Mutations in a helical minibinder against a Saprospiraceae glycosyltransferase

A phenylalanine on a helix of the target lay where both helices of the starting binder could reach it. The target was a glycosyltransferase family 4 protein from a Saprospiraceae bacterium, possibly a single domain of it, and the site ran from that helix across several largely hydrophobic strands. All structures and binding effects described here were predicted by computation, and none was measured in an experiment.

Target sequence: MMLQRTIKSKKSKIALVANSSWNIYNFRLNIIDKLLKSGYEVIVLAPLDGYIRYKQLFPEVKHINLQHLARRSFNPFVDGLFLRELFQIYRQEKPDILLHYTIKPHIYGGLVARWLKITSIGCVTGLGYTFIKKRIYQLVEYPIV

Starting binder, 63 residues: MSEEEIEEIKKAYSKVTYSLSTILVEEMEKSKGLSPEEKEKALSKVFKAEIIVDELGLKLLAQ

Modelled complex:
């Protein structure tokens, strides 16, 4: 009985992690909407900024403020604080899938996710730019269209 | 670029990103029960495609 309750059709929790709430507001509304409509629980990890207003569209989404994400810093001490911050949040929230947007969430969030054995998907934006010039025609032809 | 052309680009971008989001969620559903590594493999192409389209949209709309 108890084992069946823990396995049976729990809402999977998806975490979107980004370096700004601006990224969430401008690019993630479609995926958030689709996830919610498909029965997923959605949480967002990003620094608080004026674009927190995506919450007006999706009030059920929990927003967790990222305090130690330095977007333009090369300071290893701050990045170490960010790594610890992600470790604490991922251990507490226990998402089933992490979607890492932007470079520092991808790198540091990916490391923490691997350590905690959480499914993690991310993308390297620098390679993405070069890749975009070459791969767009392939994407249009592939079954995405 | 005219306001009408910008709006057409925004509409096309929105349709493509909506389709990619749909495909990503479909792959998430198909990957339930797989190991973390297997889920990552199943989802990574579609996720990367979504990010590439985001970067293209930004470039087009900045003109």
């Amino acid at each position: 009985m108890m084992l069946q309750r823990t396995i049976k059709s729990k809402k999977s929790k998806i975490a979107l992690v980004a370096n700004s709430s601006w990224n969430i507001y401008n690019f993630r509304l479609n995926i958030i909407d689709k996830l919610l409509k498909s029965g997923y629980e959605v949480i967002v990890l990003a620094p608080l900024d004026g674009y927190i207003r995506y919450k007006q569209l999706f009030p059920e989404v929990k927003h967790i403020n990222l305090q130690h994400l330095a977007r333009r810093s090369f300071n290893p001490f701050v990045d170490g604080l960010f790594l610890r911050e992600l470790f604490q949040i991922y251990r507490q929230e226990k998402p089933d899938i992490l979607l890492h947007y932007t470079i520092k969430p991808h790198i540091y969030g990916g490391l923490v996710a691997r350590w905690l054995k959480i499914t993690s998907i991310g993308c390297v934006t620098g390679l993405g730019y070069t890749f975009i010039k070459k791969r767009i025609y392939q994407l249009v032809e592939y079954p995405i269209v | 670029m005219s306001e009408e052309e910008i709006e057409e680009i925004k509409k096309a971008y929105s349709k493509v990103t909506y389709s990619l989001s749909t495909i990503l969620v479909e792959e998430m559903e198909k990957s339930k029960g797989l190991s973390p590594e297997e889920k990552e493999k199943a989802l990574s192409k579609v996720f990367k495609a979504e990010i590439i389209v985001d970067e293209l949209g930004l470039k087009l709309l900045a003109q």

Each variant was made from the best design so far, the incumbent, and compared with it.

1. Binder Leu43 to Phe ranked lower than the starting design. Both side chains rested on target Ile121 from the second helix, but with the ring in place the binder shifted. It picked up contacts with target Asn26 and Asn30, while binder Tyr18 and Thr22 lost their hydrogen bonds to target Lys34 and binder Ser21 stopped packing against target Asn30. The extra bulk probably could not fit without disturbing the first helix.

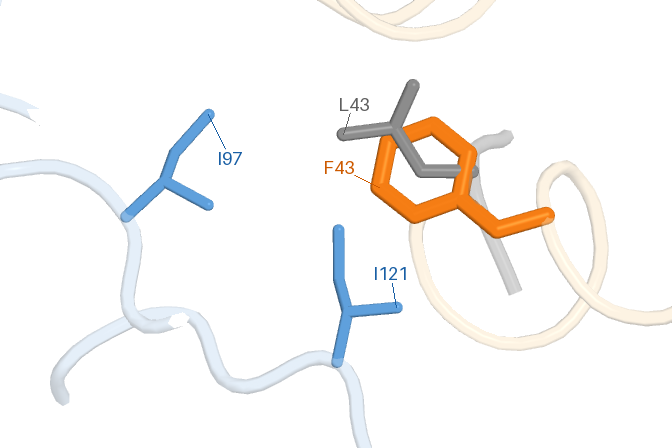
Binder Leu43 to Phe beside target Ile97 and Ile121, with the old side chain in gray, the new one in orange and target residues in blue. The close-ups each come from a single predicted structure, whose polar contacts are dashed; some don't hold up in repeat predictions, and the text doesn't count them.

2. Binder Ser19 to Glu with Ser21 to Met gave a predicted loss. Position 19 made no consistent target contact in either form. Binder Ser21 had nestled against target Asn30 and Ile31 and hydrogen-bonded to the Ile31 backbone. Methionine kept the packing but had no hydroxyl for the bond, a plausible cause, although the two mutations were not separated.

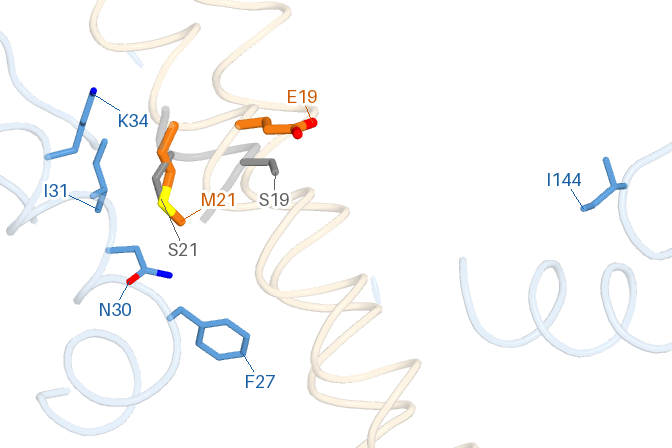
Binder Ser21 to Met and Ser19 to Glu, with target Phe27, Asn30, Ile31 and Lys34.

3. Binder Met28 to Ile with Phe47 to His ranked far lower, and the variant could not be placed reliably on the target. Met28 had reached target Ile14, Leu35 and Leu99, while Phe47 had covered target Leu99, Tyr101 and Ile121 through Cys123. Isoleucine is shorter than methionine and branched, and histidine is smaller and more polar than phenylalanine, so either might have spoiled the fit to this greasy surface.

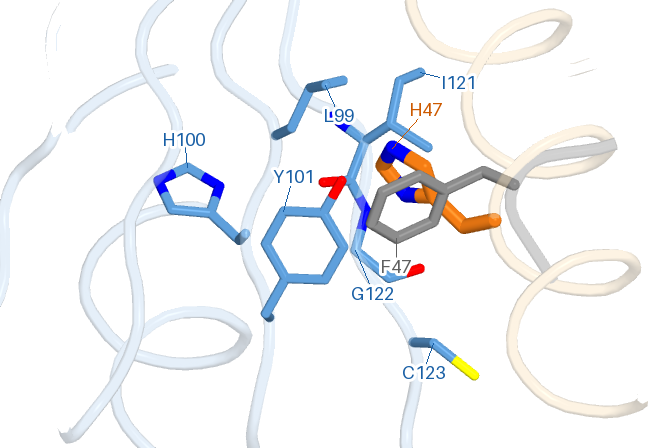
Binder Phe47 to His, overlaid on the incumbent's pose, with target Leu99, Tyr101, Ile121 and Cys123.

4. For binder Glu40 to Asp with Leu43 to Glu, the predicted effect was strongly negative. No dependable binding mode emerged. Glu40 had lain along target Thr119, Ser120 and Ile121, hydrogen-bonding to the Ser120 backbone, and Leu43 had also covered target Ile121. The pair shortened a hydrogen-bonding side chain and put a charge at a nonpolar contact, and either could have been costly.

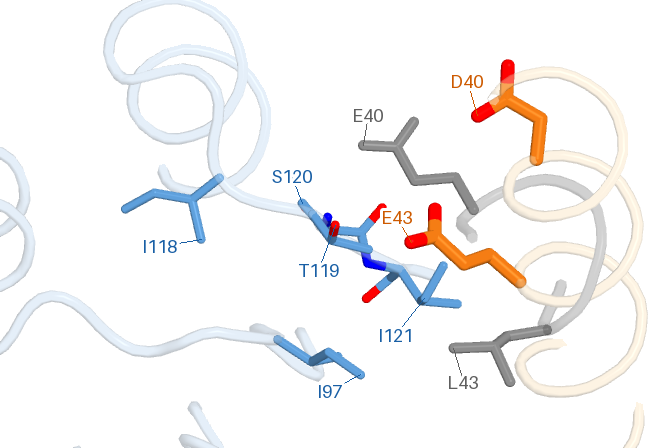
Binder Glu40 to Asp and Leu43 to Glu, overlaid on the incumbent's pose, with target Thr119, Ser120 and Ile121.

5. The variant with binder Glu29 to Tyr and Glu40 to Gln was expected to be a weaker binder. Glu29 had packed against target Tyr40, whereas the new tyrosine only grazed it and target Arg5. Binder Gln40 still touched target Ile121 but lost the bond to the Ser120 backbone, suggesting that length alone was insufficient there. Binder Lys32 also left target Tyr40, and binder Tyr18 lost its hydrogen bond to target Lys34.

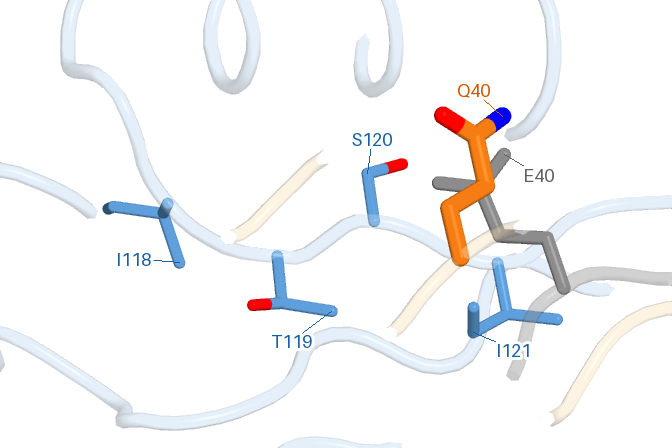
Binder Glu40 to Gln beside target Ile118, Thr119, Ser120 and Ile121.

6. Binder Glu29 to Tyr with Ile52 to Thr brought a large predicted loss and left the binder's placement uncertain. Ile52 had no lasting contact with the target, so the interface offered little explanation. Since the same tyrosine had allowed a defined complex in variant 5, the polar threonine may have unsettled the binder's own fold, though it was not tested alone.

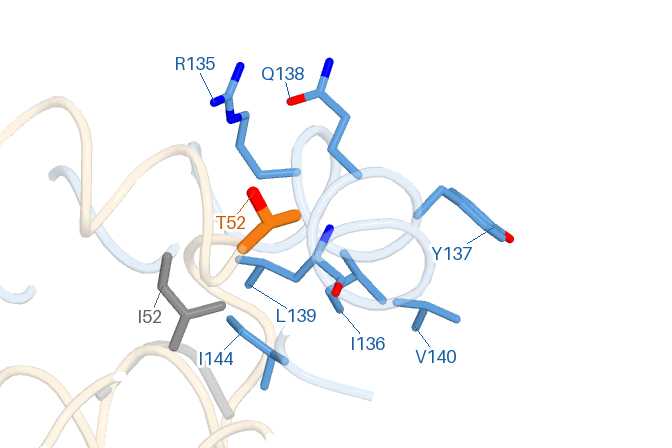
Binder Ile52 to Thr, overlaid on the incumbent's pose, with target Ile136, Leu139 and Val140.

7. With binder Ser14 to Trp and Met28 to Glu, the design ranked far lower. No trustworthy complex was predicted. Binder Ser14 had only brushed target Asn30, and tryptophan added much bulk there. Glutamate at binder position 28 would have brought a carboxylate among target Ile14, Leu35 and Leu99, which cannot compensate for its lost water. That seemed the likelier problem, but both mutations may have contributed.

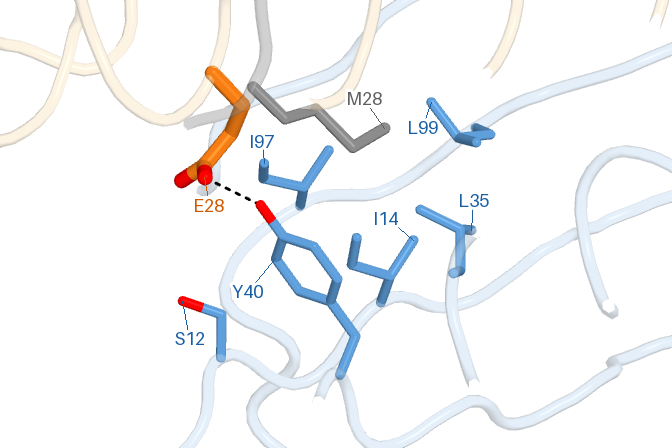
Binder Met28 to Glu with target Ile14, Leu35, Ile97 and Leu99.

8. Binder Tyr13 to Ser with Glu40 to Ala had a negative predicted effect. Serine gave up the tyrosine's contact with target Phe27, the phenylalanine shared by both binder helices. Alanine merely skimmed target Thr119 through Ile121 and could not bond to the backbone. The binder shifted, losing among other contacts that of its Glu29 with target Tyr40, perhaps because support had been removed in separate parts of the interface.

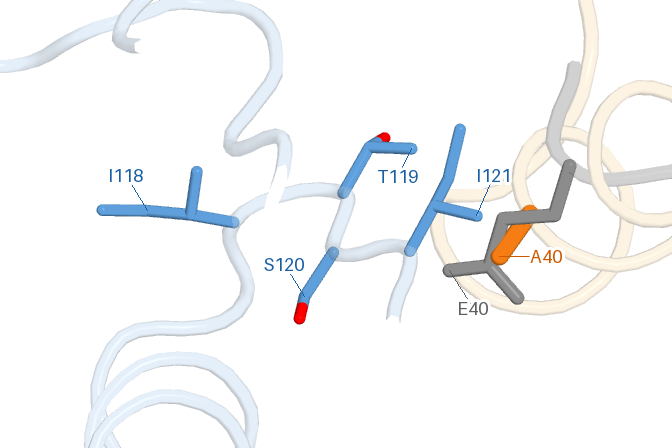
Binder Glu40 to Ala beside target Thr119, Ser120 and Ile121.

9. Binder Glu29 to Tyr with Leu56 to Thr was expected to make a much weaker binder. Its position on the target was unresolved. Like binder Ile52, Leu56 had not consistently touched the target, so its contacts did not explain the result. Threonine is more polar than leucine and a poorer helix former, which may have mattered, but the tyrosine's share remained unknown.

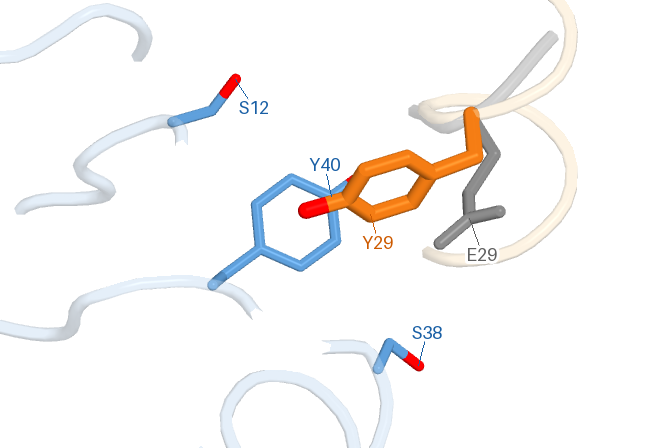
Binder Glu29 to Tyr, overlaid on the incumbent's pose, with target Ser12, Ser38 and Tyr40.

10. Binder Pro36 to Lys gave a predicted gain, and this variant replaced the starting design as incumbent. Near the beginning of the second helix, proline had touched only target Thr119. Lysine extended along the target loop over Lys117, Ile118 and Thr119. No salt bridge appeared, so the benefit probably came from the reach and packing of its long aliphatic stem.

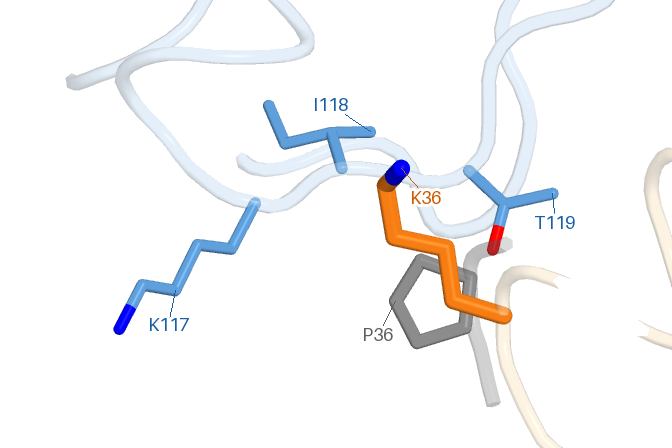
Binder Pro36 to Lys beside target Lys117, Ile118 and Thr119.

11. Binder Glu40 to Asp, on its own, ranked far below the new incumbent, with no reliable docking arrangement. The charge was unchanged and only a methylene was removed, so glutamate's length was probably needed to lie along target Thr119 through Ile121 and reach the Ser120 backbone. This mutation might have sufficed for the loss in variant 4, leaving the cost of binder Leu43 to Glu unsettled.

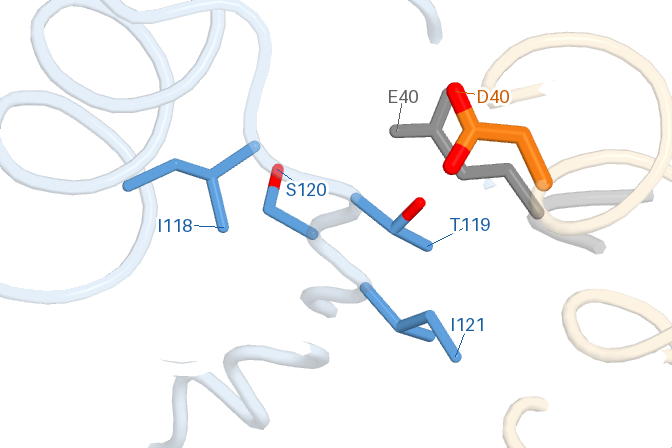
Binder Glu40 to Asp with target Ile118, Thr119, Ser120 and Ile121.

12. Binder Met28 to Ile with Asp54 to Thr produced a large predicted loss, and the complex was poorly defined. In this incumbent, Met28 touched target Ile97 as well as Ile14, Leu35 and Leu99. Asp54 leaned on target Phe27 and formed a salt bridge with target Arg28, which neutral threonine could not replace. Shorter reach, the missing charge or both could have been responsible.

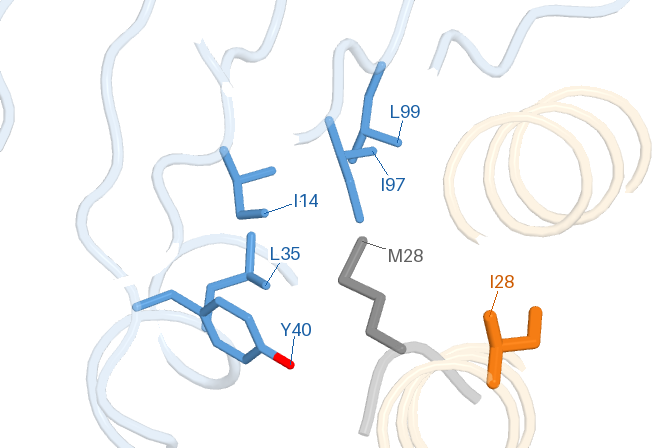
Binder Met28 to Ile, overlaid on the incumbent's pose, with target Ile14, Leu35, Ile97 and Leu99.

13. For binder Tyr18 to Ser with Met28 to Ile, the predicted effect was strongly negative. Again the binder found no convincing placement. Tyr18 had lain against target Asn30 and Lys34, so both mutations altered packing residues. Every variant with isoleucine at binder position 28 had now fared very poorly, suggesting that a branched side chain could not follow methionine into the hydrophobic cluster.

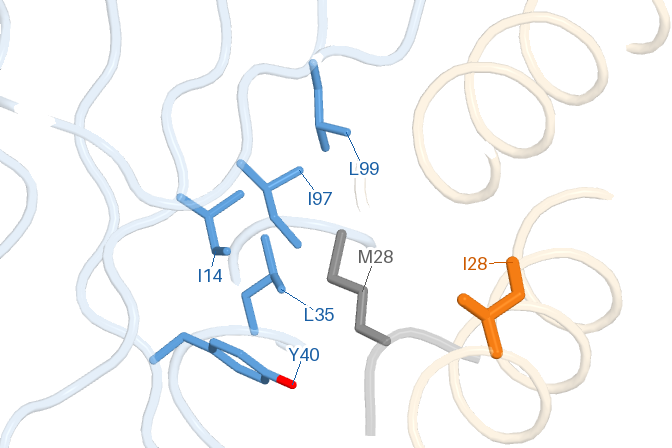
Binder Met28 to Ile, superposed on the incumbent's pose, among target Ile14, Leu35, Tyr40, Ile97 and Leu99.

14. Binder Tyr18 to Ser alone ranked about level with the incumbent and was not kept. Serine scarcely reached target Asn30 and Lys34, but binder Ser21 gained contact with target Lys34, and binder Leu58 with target Trp22. The ring thus appeared dispensable, pointing to binder Met28 to Ile as the main cause of the loss in variant 13.

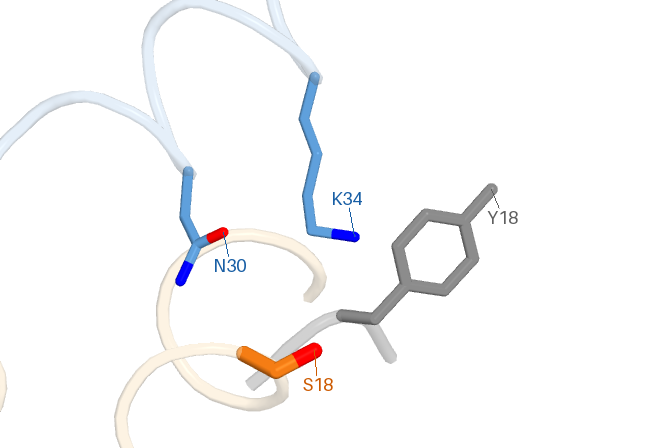
Binder Tyr18 to Ser beside target Asn30 and Lys34.

15. Binder Tyr13 to Phe with Leu58 to Gln left predicted binding essentially unchanged, and the incumbent stayed. Both original residues had rested on target Phe27. Binder Phe13 no longer held a consistent contact, while Gln58 still lay against the target ring, presumably through its methylenes. These positions seemed to tolerate replacements of similar size, at least in combination.

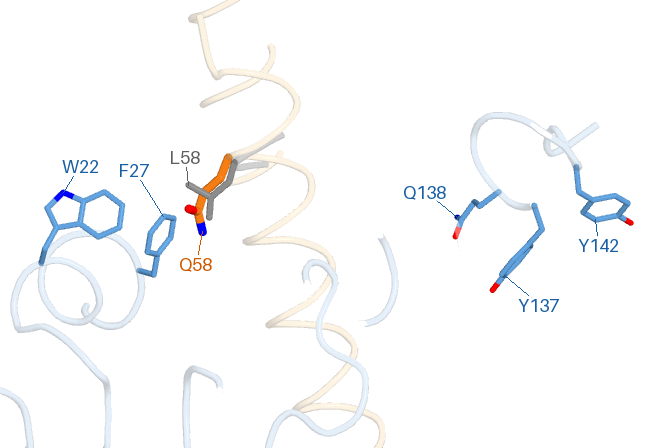
Binder Leu58 to Gln with target Trp22, Phe27 and Tyr142.

16. Binder Thr17 to Asn with Thr22 to Ser ranked higher and became the incumbent. Thr17, hydrogen-bonded to target Asn30 in the starting design, had only grazed it once binder Lys36 was in place. Asparagine bonded to both target Asn30 and the backbone of target Phe27, as suits a longer side chain whose amide can donate and accept. Binder Ser22 kept only a trace of threonine's packing against target Lys34. The new bonds were the likelier source of the predicted gain, although neither mutation was tested alone.

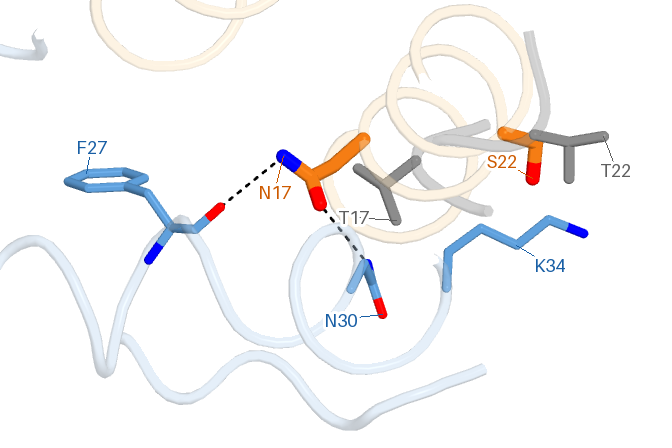
Binder Thr17 to Asn and Thr22 to Ser, with target Phe27, Asn30 and Lys34.

The best design overall was variant 16, carrying Pro36 to Lys, Thr17 to Asn and Thr22 to Ser. It ranked far higher than the start, and its interface was predicted with confidence. Some unchanged residues had additional partners, including binder Tyr13 against target Tyr142, and binder Glu55 hydrogen-bonded to target Thr125 and the backbone of Gly126 and Leu127.

Final binder: MSEEEIEEIKKAYSKVNYSLSSILVEEMEKSKGLSKEEKEKALSKVFKAEIIVDELGLKLLAQ

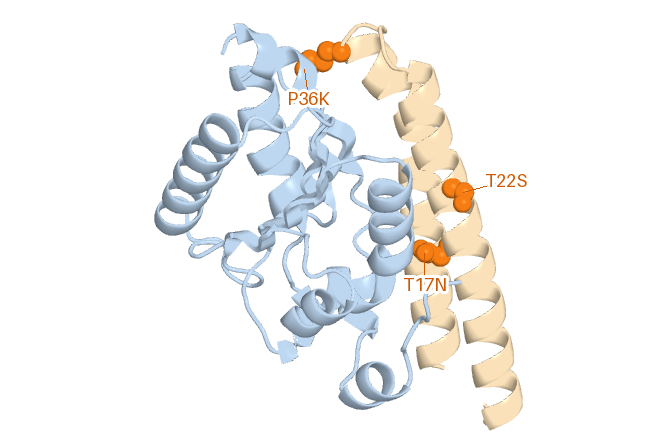
The whole final complex, with the target in pale blue, the binder in pale orange and the side chains that differ from the start as orange spheres.

Against this target, the predictions favored a hydrophobic center flanked by polar side chains that reached the target's backbone. The clearest preferences were flexible, unbranched methionine at binder position 28, among target Ile14, Leu35, Ile97 and Leu99, and glutamate at binder position 40, bonded to target Ser120. Single mutations also favored leucine over phenylalanine at binder position 43, and a long lysine at 36. Paired mutations gave less direct support to binder Phe47 on the strands, Asn17 and Ser21 bonding to the target helix, and binder Asp54 opposite target Arg28. Binder positions 18, 13 and 58 allowed some variation. The predictions argued against shortening binder Glu40 and, less directly, against neutralizing it, branching or charge at binder position 28, tyrosine at 29, and threonine at 52 or 56, even though those last positions had made no steady contact with the target.